# Minibinder variants against an MTTase N-terminal domain

The target was the MTTase N-terminal domain of tRNA-2-methylthio-N(6)-dimethylallyladenosine synthase from *Malacoplasma penetrans*.

Target sequence: KTYHIKTFGCQSNLRDTEVMMGMLELIGYEYNEDVNTSDLVLLNTCAVREHAESKVFADIGILDRIKKSNPNFIFGVCGCMAQEEAVVNRILKSNFNVDFIFGTHNVHRILNLLEQVIF

Starting binder sequence: PNYIVTFEDIEREGRPYILVIVEAPERGDRQVVYVNRESPQARPAARIVFLLFLALVRLYEEEQNQ

Modelled complex:
């Protein structure tokens, strides 16, 4: 199984991408530079600039087209933009088949619970 | 620690989702993850997003406890 992560914008997103790459490789995924042949694609978004939303939605459209031709394809949206309710609602109102959405802004605040449940 | 993890089946705009809700009611912290149930890959997607979320939580905790 192969994966690709497209990282938008900022230094904190690059670090998050590195951590996510490590986890995916731990569970058996290998990095693939070609989005069109990847089994999993993740958009790690940033909400710093106004035109960033338009770029992200253009990429979502491309990935949705890939998923329509390959039902085993998985793609998701994360990062600062995915924390915004308006962006999430726009995705949910669309016909795009995004597999998962999660924000990364407040992740550290729930660490104690997750450590207790899992470890 | 008094955190709660719940799973809810919902529909938004006629489309089914699983919400994975992680909250600490005493602190007012709440994080919601959306997983699309229409996909034949919904189960592996849910597993993947959970593992990614966990990895990021561990990263941020390590940075805070540095």
């Amino acid at each position: 199984k192969t994966y690709h992560i497209k990282t938008f914008g900022c230094q904190s997103n690059l670090r998050d991408t590195e951590v996510m790459m490590g986890m995916l490789e731990l569970i058996g995924y290998e990095y693939n530079e070609d989005v069109n042949t990847s089994d999993l694609v993740l958009l790690n978004t940033c909400a710093v600039r106004e035109h960033a939303e338009s770029k992200v939605f253009a990429d979502i459209g491309i990935l949705d087209r890939i998923k329509k031709s390959n039902p085993n394809f998985i793609f998701g949206v994360c990062g600062c933009m995915a924390q915004e309710e308006a962006v999430v609602n726009r995705i949910l109102k669309s016909n795009f088949n995004v597999d998962f959405i999660f924000g990364t802004h407040n992740v550290h605040r729930i660490l104690n619970l997750l450590e207790q449940v899992i470890f | 620690p008094n955190y709660i993890v719940t799973f809810e089946d919902i529909e938004r705009e006629g489309r089914p989702y699983i919400l994975v809700i992680v909250e600490a009611p005493e602190r007012g912290d709440r994080q919601v993850v959306y997983v699309n149930r229409e996909s034949p890959q919904a189960r592996p997607a849910a597993r993947i997003v959970f593992l990614l979320f966990l990895a990021l939580v561990r990263l941020y905790e390590e940075e805070q406890n540095q």

All structures and binding effects described here were predicted by computation, and none was measured in an experiment.

## The binder helix and the target's hydrophobic face

The first round changed binder phenylalanine 53 to leucine, at a helix position that lay against target Phe102 and Ile110. Predicted affinity stayed about level, and the starting design remained the parent. Leucine kept target Phe102 and reached Val107 in place of Ile110, suggesting that this hydrophobic patch did not require a ring.

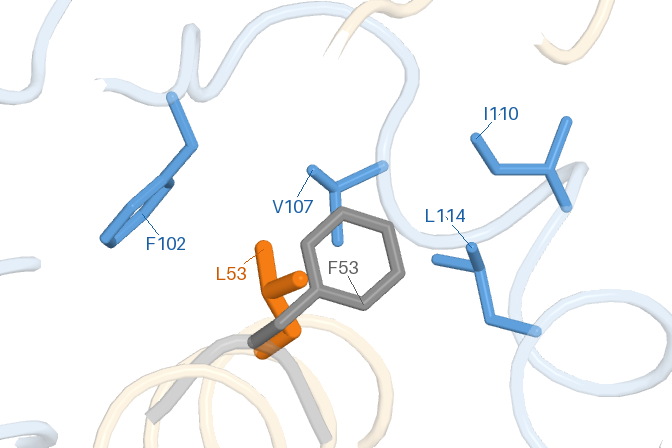
Phenylalanine 53 to leucine, with the old side chain gray, the new one orange, and target Phe102, Val107, Ile110 and Leu114 blue. Throughout, dashed lines are the polar contacts of just the one model drawn; a bond that most other predictions lack is treated as absent in the text.

Next came three helix replacements: alanine 45 to glycine, phenylalanine 53 to valine and leucine 56 to phenylalanine. Ala45 had grazed target Ile74, Asp99 and Phe100, Phe53 had met target Phe102 and Ile110, and Leu56 had covered target Asp16, Val19, Met20 and Phe102. Predicted affinity fell, and the binder could not be placed reliably. Glycine and valine both favor helices poorly, which may have contributed.

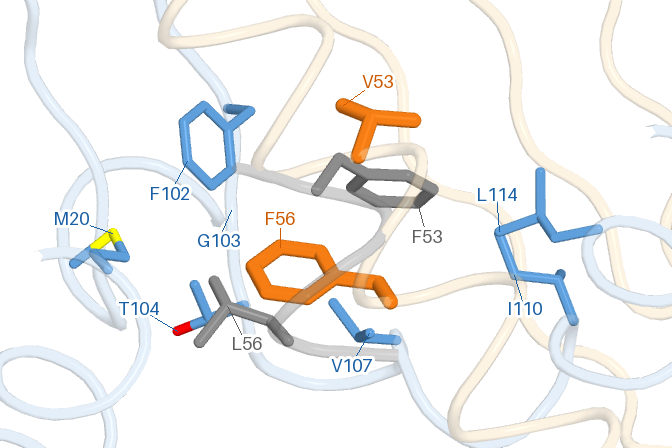
Leucine 56 to phenylalanine and phenylalanine 53 to valine, laid onto the parent's pose near target Met20, Phe102 and Ile110.

Alanine 45 to glycine was then paired with glutamate 38 to valine, in a binder loop that brushed target Asn97. This lowered predicted affinity and left the binding geometry uncertain. The recurring glycine may have loosened the helix, although it was never tested alone.

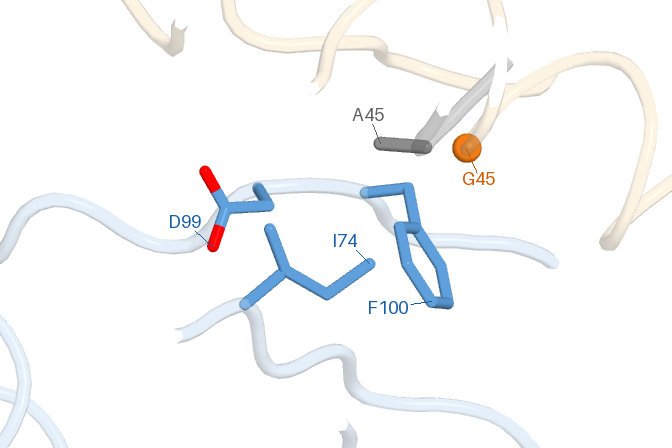
Alanine 45 to glycine beside target Ile74, Asp99 and Phe100.

The following round changed only alanine 45 to tyrosine, replacing the methyl group near target Ile74, Asp99 and Phe100. Predicted affinity fell. No dependable complex emerged, but the ring was probably too large for the space available.

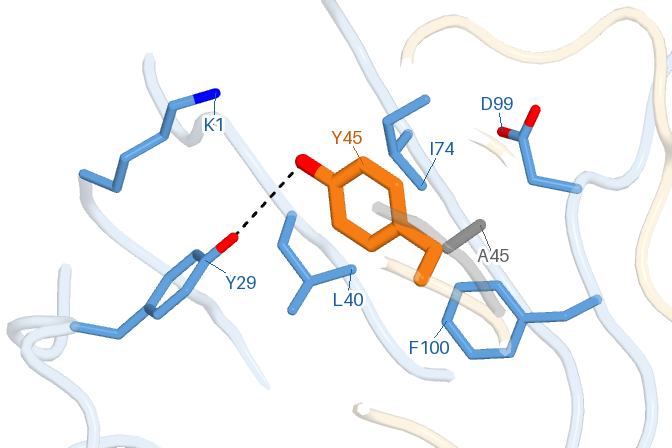
Alanine 45 to tyrosine among target Tyr29, Leu40, Ile74, Asp99 and Phe100.

Isoleucine 4 to serine, in the binder's first strand, accompanied valine 49 to arginine in its helix. Ile4 had no consistent target partner, whereas Val49 rested on target Phe100 and Phe102. Predicted affinity dropped, with no trustworthy arrangement to inspect. Burying a charge against those rings could have been costly, or serine could have weakened the binder's own fold.

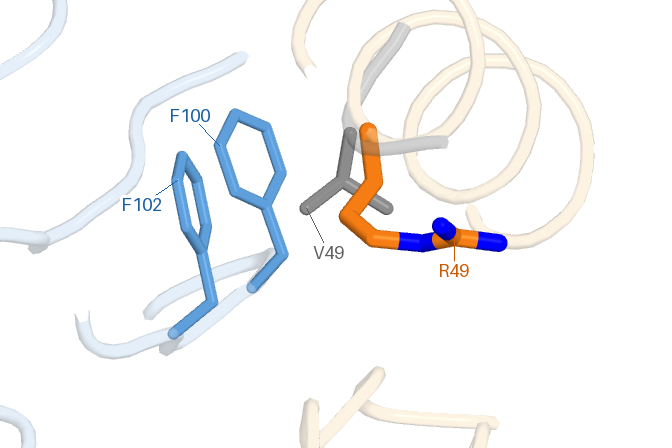
Valine 49 to arginine beside target Phe100 and Phe102.

Another round combined glutamate 23 to aspartate, leucine 52 to tyrosine and leucine 59 to methionine. Glu23, in the second strand, had skimmed target Leu113. On the helix, Leu52 had contacted target Met20, Met23 and Leu24, and Leu59 target Arg15 and Val19. The combination reduced predicted affinity, and the binder's position was unresolved. Tyrosine may have crowded a nonpolar site, but its effect could not be separated from the others.

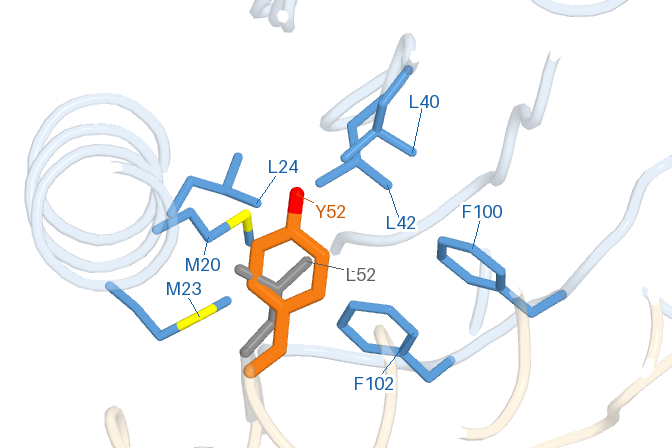
Leucine 52 to tyrosine among target Met20, Met23, Leu24 and Phe102.

## The helix ends and the pairing strand

Valine 33 to glycine, leucine 59 to histidine and tyrosine 60 to arginine were made together. Val33, on the third strand, which paired with the target's sheet, had touched target Phe102. Leu59 had lain against target Arg15 and Val19, while Tyr60 had hydrogen-bonded to target Asp16 and contacted Val107 and His108. Predicted affinity rose sharply, and this variant became the parent.

The binder shifted, with Arg60 hydrogen-bonding to the backbone of target Thr104, His59 keeping leucine's partners, and Gly33 only grazing the target. Farther away, binder Arg12 gained a salt bridge to target Glu85. Removing bulk at position 33 and the rigid ring at 60 may have allowed a better seating, though no replacement could be credited alone.

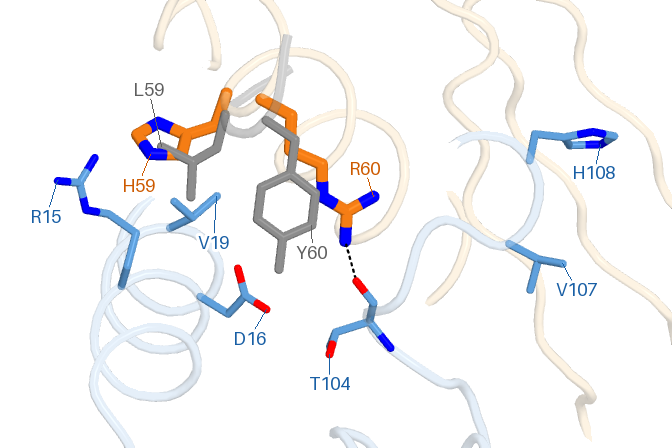
Tyrosine 60 to arginine and leucine 59 to histidine near target Arg15, Asp16, Val19 and Thr104.

On this parent, arginine 12 to glutamine was combined with glutamine 41 to tyrosine. From the first strand, Arg12 had bridged to target Glu85, hydrogen-bonded to Asn89 and touched Leu92. Gln41, in the loop before the helix, had hydrogen-bonded to target Asn72 and contacted Ile74. Predicted affinity fell steeply, and no reliable placement was found. Losing the charge pair was a plausible cause, as was the bulkier loop residue.

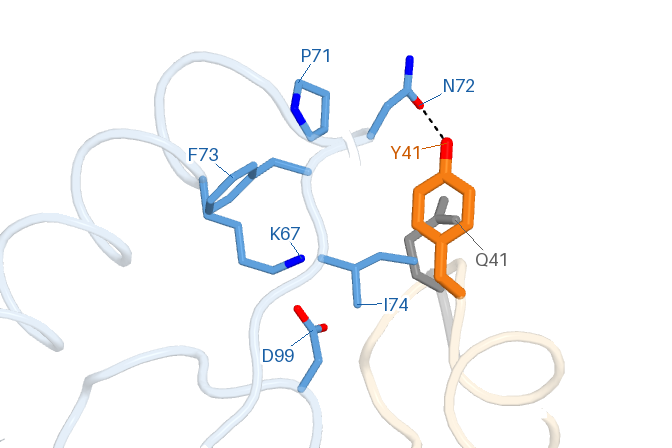
Glutamine 41 to tyrosine near target Pro71, Asn72 and Ile74.

Glutamine 41 to tyrosine appeared again with arginine 60 to histidine, which replaced the side chain bonded to target Thr104. A large fall in predicted affinity followed. In a shifted complex, Tyr41 retained glutamine's partners and added target Pro71, while His60 hydrogen-bonded to target Asp16 instead of Thr104. The shared tyrosine was suspect despite its contacts, but each round had also removed an interacting arginine.

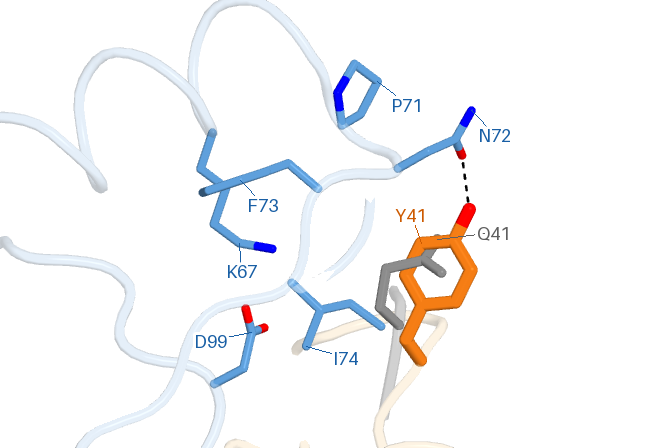
Glutamine 41 to tyrosine with target Lys67, Pro71, Asn72, Ile74 and Asp99.

The next replacements were arginine 15 to glutamine, proline 44 to tyrosine and histidine 59 to tyrosine. Binder Arg15, on the second strand, had hydrogen-bonded to the target backbone at Leu92 and Ser94. Toward opposite ends of the helix, Pro44 had met target Ile74, and His59 target Arg15 and Val19. Predicted affinity hardly moved, so the parent was kept. Tyr44 and Tyr59 formed hydrogen bonds to target Tyr29 and Arg15 respectively, perhaps offsetting the backbone bonds that binder Gln15 lacked.

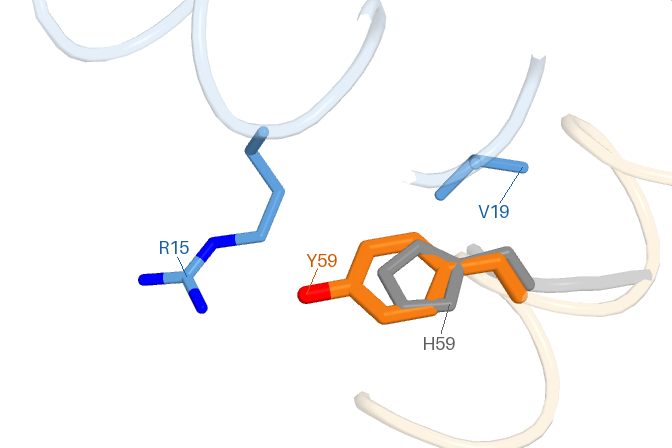
Histidine 59 to tyrosine beside target Arg15 and Val19.

Leucine 56 to tyrosine was tested alone, where the helix contacted target Asp16, Val19 and Met20. Predicted affinity declined. The ring also reached target Phe102 and Thr104, but binder Gln31 lost its hydrogen bond to the backbone of target Gly103. The extra bulk may have disturbed the neighboring strand.

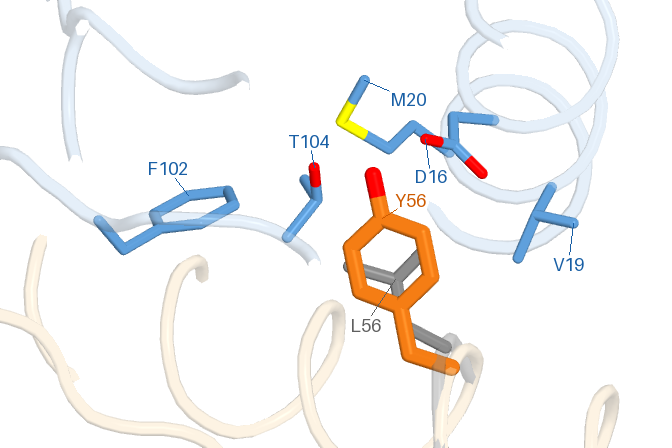
Leucine 56 to tyrosine among target Asp16, Val19, Met20, Phe102 and Thr104.

## The rim near target Leu92 and Asn72

In the binder's second strand, tyrosine 17 to leucine altered a side chain leaning on target Leu92. Predicted affinity rose, and the replacement was carried forward. Leu17 kept that contact, while binder Arg12 gained target Val88 and binder Glu13 gained target Lys93. The smaller hydrophobic residue probably let its neighbors settle against this target helix.

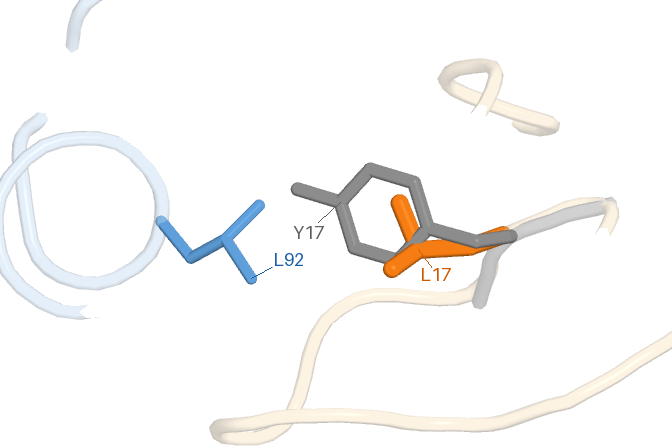
Tyrosine 17 to leucine beside target Leu92.

Glutamine 41 to threonine changed the loop residue that bonded to target Asn72 and touched Ile74. With predicted affinity essentially unchanged, the parent stood. Threonine stayed against both residues but hydrogen-bonded to target Lys67 and Asp99, apparently an even exchange of polar partners.

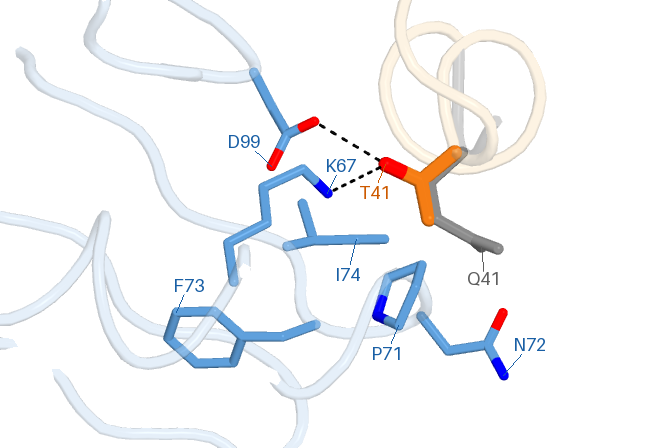
Glutamine 41 to threonine near target Lys67, Asn72, Ile74 and Asp99.

## The helix flank and neighboring strands

One round joined aspartate 29 to serine, glycine 33 to tyrosine and leucine 51 to isoleucine. In the parent's third strand, Asp29 had no persistent target contact and Gly33 sat lightly against target Ile101 and Phe102. Leu51, on the helix, spanned target Met23 and Ile27. Predicted affinity fell substantially. Ile51 no longer reached target Ile27, and Tyr33 met target Phe102 while binder Leu52 lost it. Crowding at the strand, poorer helix packing or both could have been responsible.

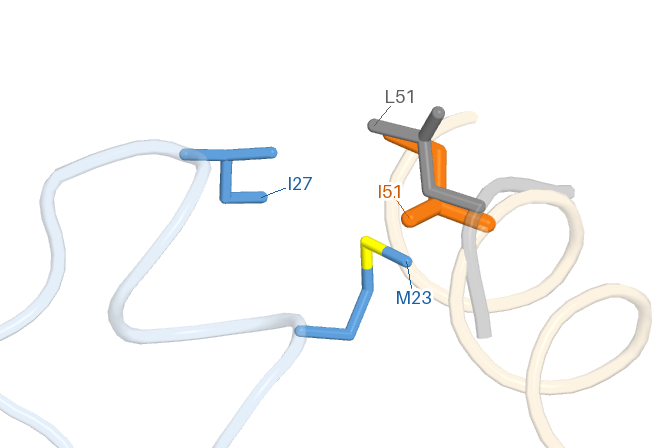
Leucine 51 to isoleucine beside target Met23 and Ile27.

Aspartate 29 to leucine and leucine 51 to tyrosine revisited the unengaged strand position and the helix contact with target Met23 and Ile27. The pair raised predicted affinity and gave the new parent. Tyr51 held both partners, Leu29 brushed target His108, and binder Arg60 gained a salt bridge to target Asp16, although binder Leu52 lost target Met23. A broad ring may have covered this nonpolar patch better, but neither replacement was isolated.

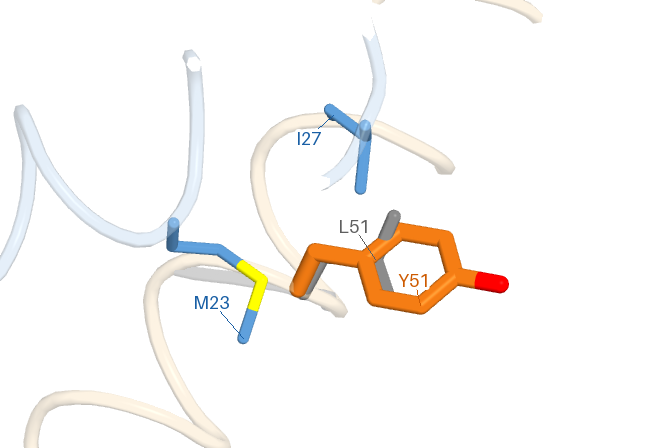
Leucine 51 to tyrosine beside target Met23 and Ile27.

Alanine 45 to serine came with histidine 59 to leucine. Ala45 had lain just within reach of target Ile74, Asp99 and Phe100, and His59 against target Arg15 and Val19. There was no appreciable change in predicted affinity, and neither was retained. Both new residues kept the same partners, suggesting that serine was small enough to fit and that histidine had not been essential to the earlier rise.

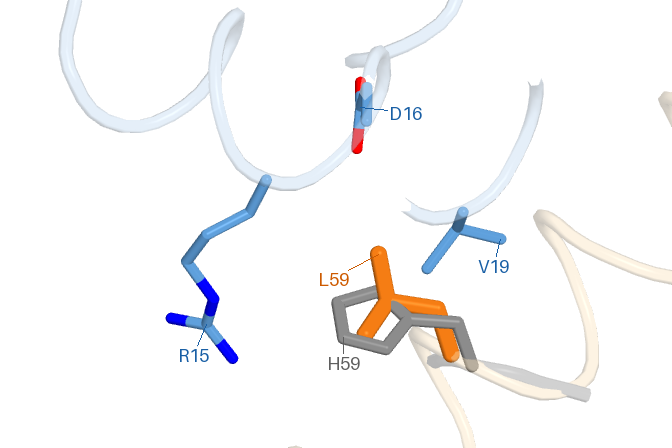
Histidine 59 to leucine near target Arg15, Asp16 and Val19.

Glutamate 23 to serine replaced a second-strand residue with no lasting target partner. Predicted affinity held steady, leaving the parent in place. Serine was equally unengaged, consistent with a position outside the working interface.

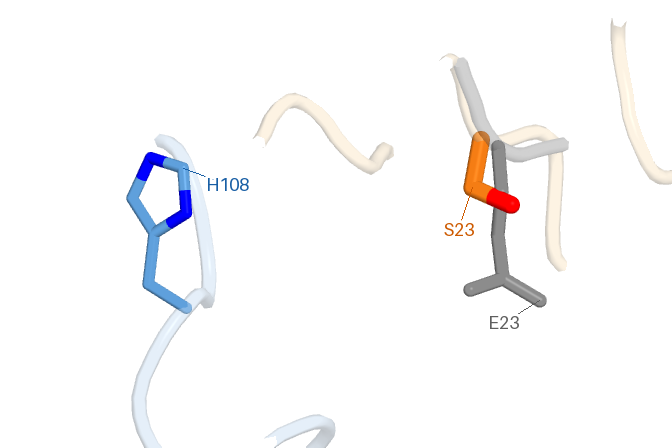
Glutamate 23 to serine, shown with target His108.

Leucine 56 to serine changed the helix residue seated among target Asp16, Val19, Met20 and Phe102. Predicted affinity fell. The binder shifted, and serine made only glancing contact with target Val19, probably leaving a largely hydrophobic site underfilled.

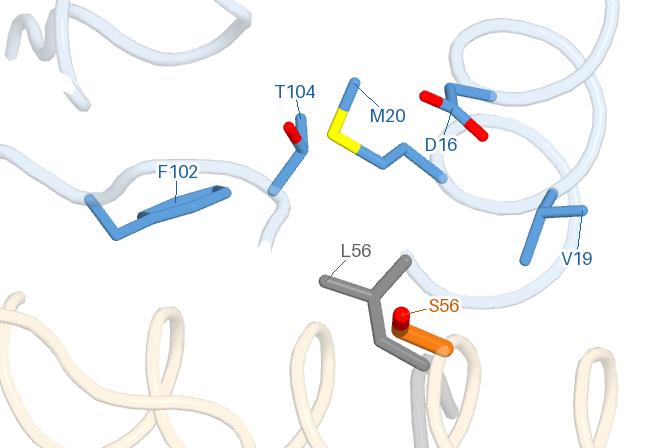
Leucine 56 to serine among target Asp16, Val19, Met20 and Phe102.

## The whole interface

The highest-ranked design carried tyrosine 17 to leucine, aspartate 29 to leucine, valine 33 to glycine, leucine 51 to tyrosine, leucine 59 to histidine and tyrosine 60 to arginine. Its complex was modelled with confidence, and its predicted affinity was far above that of the start.

Final binder sequence: PNYIVTFEDIEREGRPLILVIVEAPERGLRQVGYVNRESPQARPAARIVFYLFLALVRHREEEQNQ

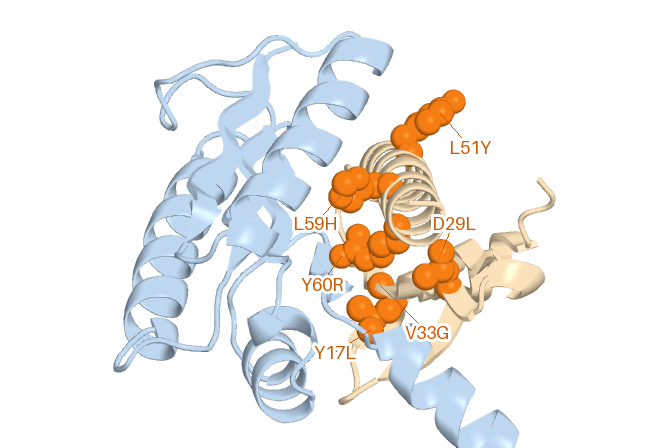
The final complex, with the target pale blue, the binder pale orange and side chains that differ from the start as orange spheres.

The predictions favored a hydrophobic helix face, with binder Ile48, Val49, Tyr51, Leu52, Phe53 and Leu56 covering the target's Val19 to Ile27 helix and its Leu40, Phe100 and Phe102. Size appeared to matter at binder position 56, where leucine outranked both tyrosine and serine, and at 45, which suited alanine or serine. Positions 23, 53 and 59 showed more tolerance.

Beside the helix, binder Tyr34 and Asn36 paired through their backbones with target Ile101 and Asp99, and binder Gln31 bonded to target Gly103. The favored design also placed leucine at 17 against target Leu92, with arginines at 12 and 60 facing target Glu85 and Asp16.

The predictions most clearly disfavored tyrosine at binder position 45 and tyrosine or serine at 56. On the weaker evidence of combined replacements, they also argued against bulk at 33, tyrosine at 41 or 52, glycine at 45, arginine at 49, and giving up the arginine at 12 or 60.